Mutational series of a nanobody against human 2B4

The target is the Ig-like domain of human natural killer cell receptor 2B4.

Target sequence: CQGSADHVVSISGVPLQLQPNSIQTKVDSIAWKKLLPSQNGFHHILKWENGSLPSNTSNDRFSFIVKNLSLLIKAAQQQDSGLYCLEVTSISGKVQTATFQVFVFE

Starting nanobody (both chains are numbered sequentially): EVQLVESGGGLVQPGGSLTLSCAASGSISSFDVMAWYRQAPGKKRELVAGINRSKPTIYADSVKGRFTISRDNAKNSVYLQMNSLRAEDTAVYYCAVVSTKRAPRYHWGQGTLVTVSS

A model of the two together, with the target as the first chain:
Amino acid sequence: CQGSADHVVSISGVPLQLQPNSIQTKVDSIAWKKLLPSQNGFHHILKWENGSLPSNTSNDRFSFIVKNLSLLIKAAQQQDSGLYCLEVTSISGKVQTATFQVFVFE
Amino acid sequence: EVQLVESGGGLVQPGGSLTLSCAASGSISSFDVMAWYRQAPGKKRELVAGINRSKPTIYADSVKGRFTISRDNAKNSVYLQMNSLRAEDTAVYYCAVVSTKRAPRYHWGQGTLVTVSS
């Protein structure tokens, strides 16, 4: 994931929506990922391909909002703090990213 | 409505110190986060430090050990003590209140300029 991150503040127990700005392409697919330093890199939270039903992980704390490509964290927890990345692949194959640094206060 | 007024910005030499102040008025919940953000030319606004009434503070890695945030609940004020200032700390600093009752909602001050230059 590339570029400077939007810094997002939240508190435990509150819904948190990470909404990318300025994605101006015809979307082929997306992936939401979170950096897990203890596991040496980014782990996928969910993937979606245009024309399919949203595909979530088995973790029901997260959902995908197709209309604006957002990640919804239904009730934020302190451990949800960290670096999140959206990768958007266009129909032309070009990849755009949006990065979020999340700070969840207790 | 929350209104925020920052003060304390100015020109300072590298290694120097400044204290930023922010007075909030209007409706502030005890669980709202008060924070300092900064924005350098050509960069996104970034969190510098945050504090709520009942929880420990959070600092950006680039300022840990140099900056201290504090809050005076009686005055609805938040402060940022900036020590060991560096040229890269040059930015407009913004006070923010982040309402989190349903979903995060930001209220911003007008900003105060900090310039660190020889």

All structures and effects on binding described here are computational predictions, not laboratory measurements.

1. Val33Met/Thr100Met/Tyr106Ser is made in the starting nanobody, the initial baseline. Val33 in CDR1 rests against target Val9 and Phe105; in CDR3, Thr100 contacts target Ile11 and Tyr106 hydrogen-bonds to the backbone of target Val9. The combination is predicted to impair binding and is not kept. The variant cannot be placed reliably on the target. Serine is probably too short to make the tyrosine's hydrogen bond, but either methionine could also contribute.

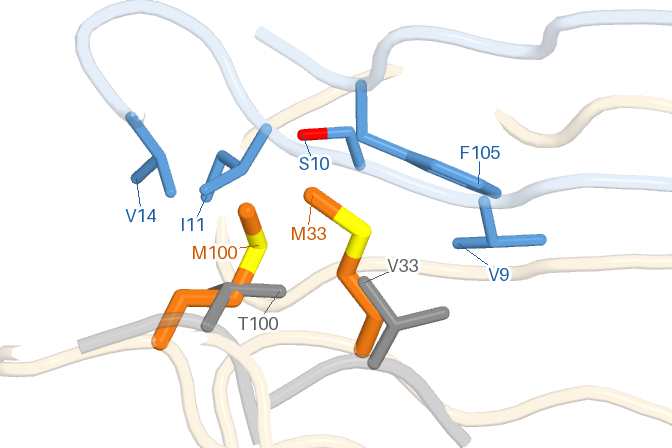
Val33Met and Thr100Met overlaid on the baseline pose near target Val9, Ile11 and Phe105, with old side chains in gray, new ones in orange and target residues in blue. In every panel, a dashed line is a polar contact in that particular model; the text counts only contacts that most of the models share.

2. Thr100Val/Tyr106Ile replaces the CDR3 residues that meet target Ile11 and the backbone of target Val9. Predicted binding is impaired, and the baseline stands. No dependable model of the complex emerges. Both mutations remove a hydroxyl group, and loss of the tyrosine's hydrogen bond is a plausible cause.

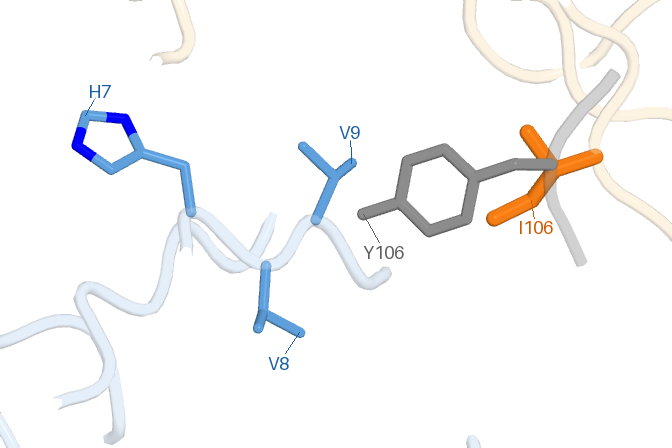
Tyr106Ile overlaid on the baseline pose beside target His7, Val8 and Val9.

3. Gly50Met/Tyr106Trp enlarges a CDR2 glycine that grazes target Phe105 and the tyrosine bonded to target Val9. The pair is predicted to impair binding severely and is dropped. Its bound position is uncertain. Methionine may crowd the interface, and tryptophan, although aromatic, cannot put a hydrogen-bonding group where tyrosine does.

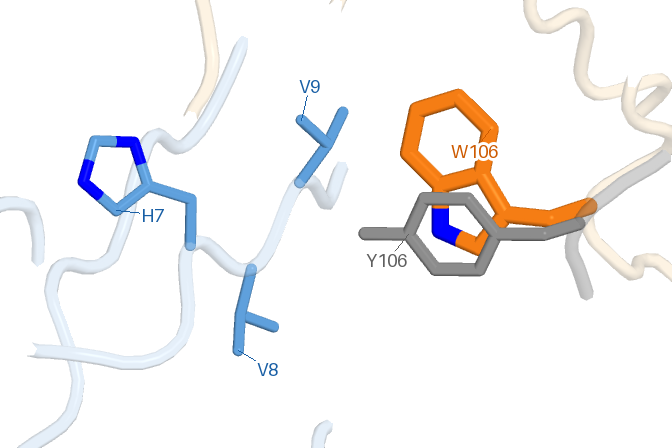
Tyr106Trp superimposed on the baseline pose, with target His7, Val8 and Val9.

4. Val33Leu/Gly50Ala adds one carbon each to the valine lying against target Val9 and Phe105 and to the glycine near that phenylalanine. These mutations are predicted to impair binding, so neither is retained. The new contacts cannot be assigned with confidence. Space around target Phe105 may be tight at one or both positions.

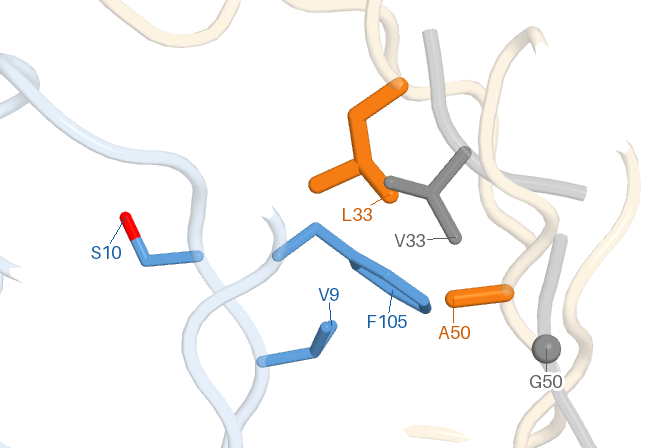
Val33Leu and Gly50Ala with target Val9, Ser10 and Phe105.

5. Asn52Phe/Pro104Gly alters CDR2 and CDR3. Asn52 lightly contacts target Ile11, Phe105 and Glu106, while Pro104 sits against target Ser10 and Leu16. The prediction is impaired binding, and the baseline is unchanged. The complex is again poorly defined. Glycine may loosen CDR3, or phenylalanine may fit badly in place of the polar asparagine.

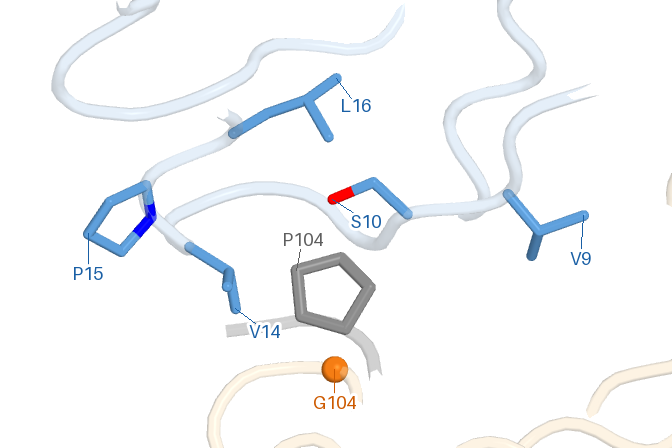
Pro104Gly overlaid on the baseline pose near target Ser10, Pro15 and Leu16.

6. Gly50Ile/Arg102Trp changes the glycine beside target Phe105 and a CDR3 arginine that skims target Val14 and Pro15. Binding is predicted to be strongly impaired, and the variant is set aside. Without a trustworthy pose, the cause remains open. Crowding at position 50 would agree with trials 3 and 4, although each also carries another mutation.

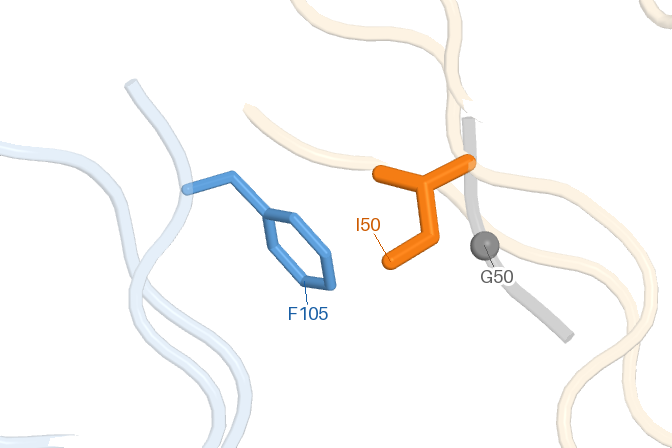
Gly50Ile next to target Phe105.

7. Lys55Gly/Pro56Asn/Lys101Ser affects the rim of the interface. In CDR2, Lys55 has marginal contact with target Glu106 and Pro56 with target Phe105; Lys101 in CDR3 has no consistent partner. The set is predicted to improve binding and becomes the baseline. Gly55 makes no lasting contact, Asn56 brushes target Phe105 and Glu106, and Ser101 just reaches target Pro15. Such light contacts do not explain the gain, which may instead reflect altered loop conformations.

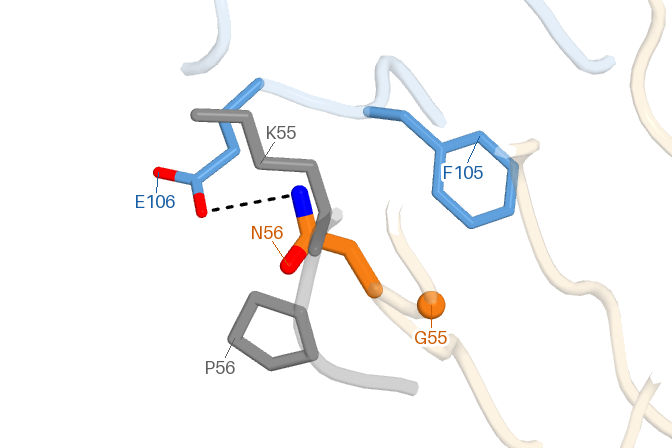
Lys55Gly and Pro56Asn with target Phe105 and Glu106.

8. Asn56Asp/Arg102Asp introduces acidic side chains into CDR2 and CDR3. Asn56 lies at the edge of target Phe105 and Glu106. In this baseline, Arg102 lies against target Pro15 and Leu72 and hydrogen-bonds with target Gln17, including backbone to backbone. The mutations are predicted to impair binding and are not carried forward. Asp56 settles against target Phe105, but Asp102 disengages and the nanobody shifts. Binder Asp32 gains contact with target Ile11, while binder Leu47 loses its backbone hydrogen bond to target His7, and binder Val98 and Thr100 lose their packing against target Val9 and Ile11. Aspartate probably lacks the reach to replace arginine, though the mutation at 56 may share the blame.

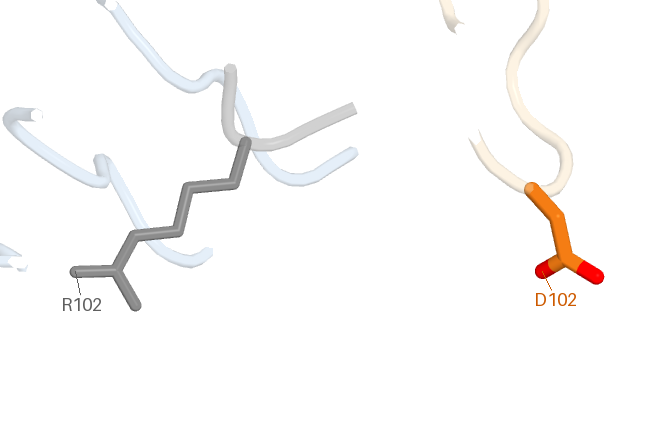
Arg102Asp, with the baseline nanobody overlaid on the variant's pose.

9. Asn52Arg/Pro104Asp replaces the asparagine now resting on target Phe105 and the proline against target Leu16. This trial is predicted to improve binding greatly and supplies the new baseline. Arg52 spans target Ile11 and Phe105, whereas Asp104 finds no stable partner. Binder Ile58 gains contact with target Val9 as binder Val98 loses it. The arginine is the likelier source of the gain, since its long side chain can cover hydrophobic surface and bring positive charge near target Glu106.

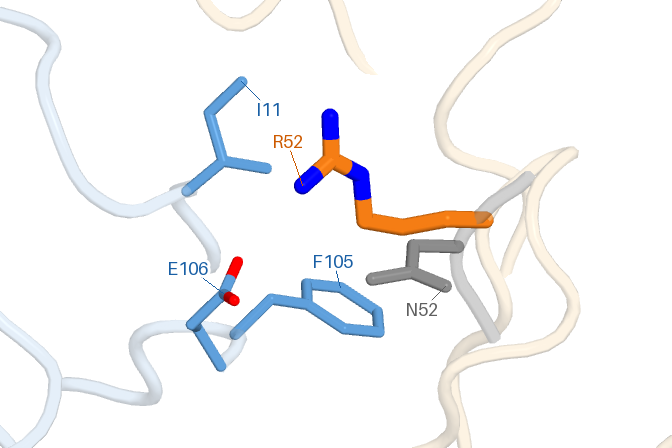
Asn52Arg with target Ile11, Phe105 and Glu106.

10. Asp104Pro returns proline to a CDR3 position where aspartate has no persistent target contact. Predicted binding improves, and this variant becomes the baseline. Pro104 again meets target Leu16, binder Thr100 adds contact with target Ser10, and the backbone of binder Arg102 hydrogen-bonds to those of target Pro15 and Gln17. The rigid ring probably holds CDR3 in a shape suited to this pairing. The design now differs from that of trial 7 only by Asn52Arg, which ties the gain across both steps to the arginine.

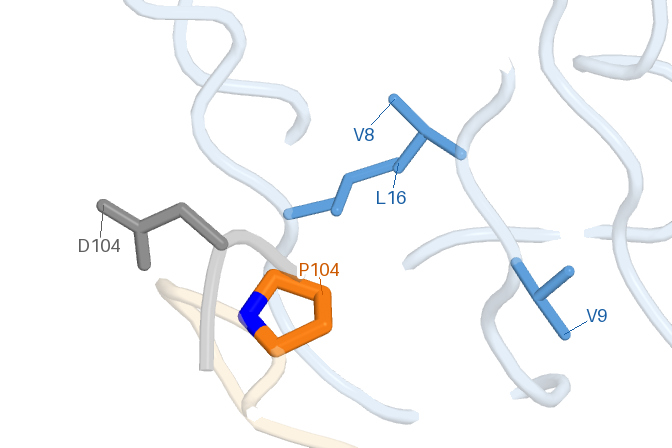
Asp104Pro with target Val8, Val9 and Leu16.

11. Tyr59Leu/Thr100Leu exchanges a CDR2 tyrosine in glancing contact with target Phe103 and the threonine against target Ser10 and Ile11. The pair is predicted to impair binding and is discarded. Leu59 has no regular contact, and Leu100 covers target Val9, Ser10 and Ile11, but binder Arg102 loses its backbone hydrogen bond to target Pro15. The bulkier residue at 100 may gain packing at the cost of loop alignment; an effect of losing Tyr59 cannot be excluded.

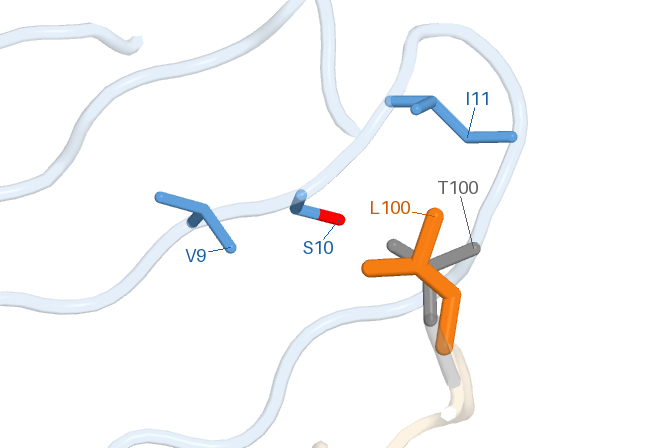
Thr100Leu with target Val9, Ser10 and Ile11.

12. Arg52Asp reverses the charge of the residue that lies across target Ile11 and Phe105 and hydrogen-bonds to the backbone of target Glu106. This single mutation is predicted to impair binding sharply, so Arg52 stays. Asp52 keeps only the contact with target Phe105. Binder Glu46, Ile58 and Thr100 lose packing against target His7, Val9 and Ser10, respectively, although binder Tyr37 gains packing against target His7. Aspartate is presumably too short to bridge the site and may be repelled by target Glu106.

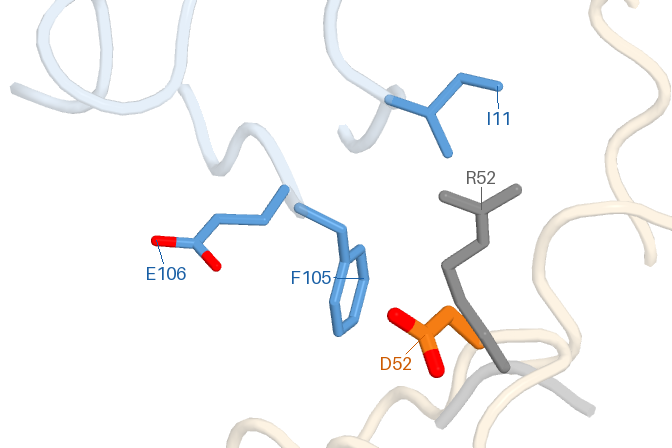
Arg52Asp with target Ile11, Phe105 and Glu106.

13. Gly50Leu/Asn56Leu/Ile58Trp adds hydrophobic bulk to CDR2. Gly50 and Asn56 lightly touch target Phe105, the latter also target Glu106, while Ile58 nestles among target Val9, Phe103 and Phe105. A large impairment of binding is predicted, and the baseline is retained. The nanobody adopts a different pose, with Leu50 on target Ile11 and Val14, Trp58 on target Val14 and Pro15, and Leu56 unengaged. This suggests that the original arrangement cannot accommodate the combined bulk.

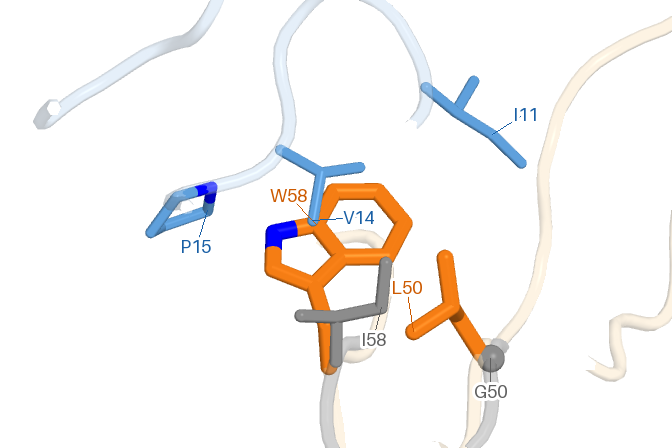
Ile58Trp and Gly50Leu near target Ile11, Val14 and Pro15, with the baseline nanobody overlaid on the variant's pose.

14. Ile58Tyr changes only the isoleucine that contacts target Val9, Phe103 and Phe105. It is predicted to impair binding greatly and is not adopted. Tyr58 still meets both phenylalanines but no longer packs against target Val9. A compact, branched aliphatic side chain appears to fit this patch better than a flat ring with a polar tip.

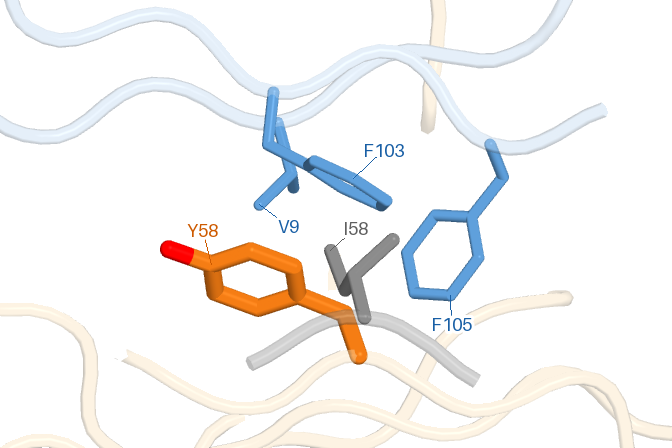
Ile58Tyr with target Val9, Phe103 and Phe105.

15. Arg52Phe/Tyr106Arg replaces residues that hydrogen-bond to the target backbone, at Glu106 and Val9 respectively; Arg52 also covers target Ile11 and Phe105. Predicted binding is severely impaired, leaving the baseline in place. The nanobody docks differently: Phe52 lies against target Pro15, Leu16, Gln17 and Leu72, and Arg106 contacts target Val14 and bonds to the backbone of target Ser12. Losing the original hydrogen bonds may release the baseline pose, and the new contacts apparently do not compensate.

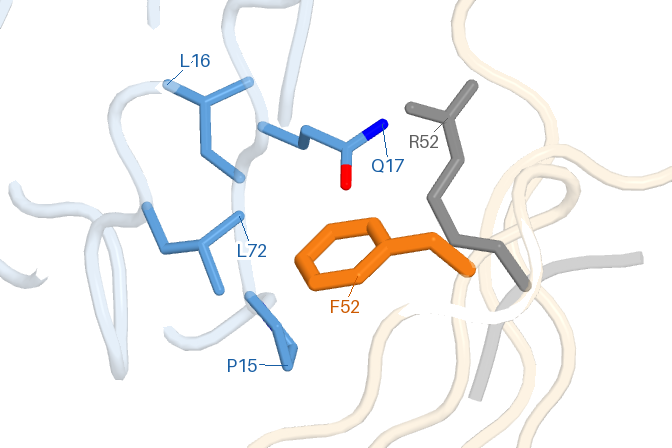
Arg52Phe near target Pro15, Leu16, Gln17 and Leu72, with the baseline nanobody overlaid on the variant's pose.

16. Arg52Phe/Tyr59Ile alters the arginine engaging target Ile11, Phe105 and Glu106 and the tyrosine at the fringe of target Phe103. The mutations are predicted to impair binding strongly and are not kept. No reliable bound arrangement is obtained. Phenylalanine offers neither arginine's charge nor its hydrogen-bond donors, an explanation compatible with trials 5 and 15, although Phe52 is never tested alone.

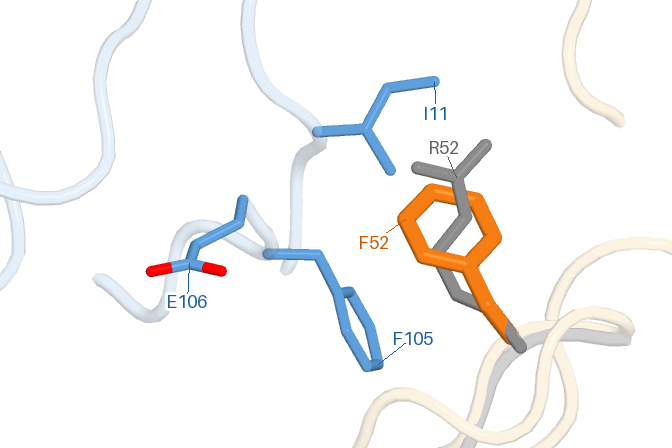
Arg52Phe overlaid on the baseline pose beside target Ile11, Phe105 and Glu106.

The best design is that of trial 10, which carries Asn52Arg/Lys55Gly/Pro56Asn/Lys101Ser. It is predicted to bind far better than the starting nanobody, and its interface is modelled with confidence.

Final sequence: EVQLVESGGGLVQPGGSLTLSCAASGSISSFDVMAWYRQAPGKKRELVAGIRRSGNTIYADSVKGRFTISRDNAKNSVYLQMNSLRAEDTAVYYCAVVSTSRAPRYHWGQGTLVTVSS

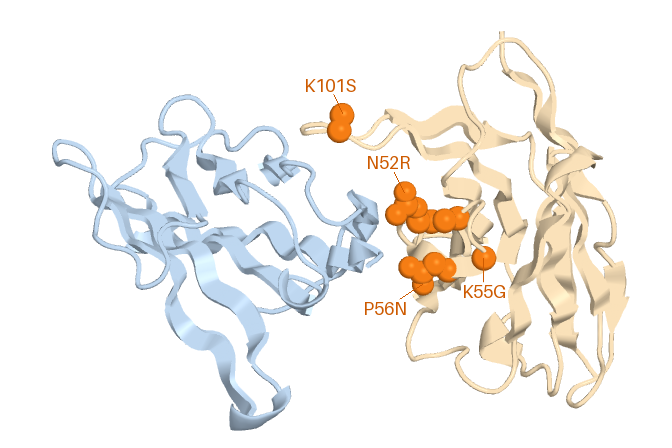
The final complex, with the target in pale blue, the nanobody in pale orange and side chains that differ from the start as orange spheres.

The predictions favor a binder that covers the hydrophobic surface of target Val9, Ile11, Phe103 and Phe105 while hydrogen-bonding to the nearby target backbone. The clearest preferences in the binder are a long, positively charged arginine at 52, reaching target Ile11, Phe105 and Glu106; a branched aliphatic isoleucine at 58, fitting among target Val9, Phe103 and Phe105; and a rigid proline at 104, against target Leu16.

Combined mutations give less direct support for keeping the compact Val33 and Thr100, Arg102 along target Pro15 and Gln17, and Tyr106 bonded to the backbone of target Val9. Binder Gly55, Asn56 and Ser101 are favored as a group. In the framework, Tyr37, Glu46 and Leu47 engage target His7, and Lys44 forms a salt bridge with target Asp6, but no alternatives are tested there.

The predictions disfavor aspartate at binder positions 52 and 104 and tyrosine at 58. With less certainty about the individual mutations, they also disfavor enlarging Gly50, placing phenylalanine at 52, adding bulk at 33 or 100, and replacing Arg102 or Tyr106. On this surface, close fit and preserved hydrogen bonds appear to count for more than added hydrophobic bulk.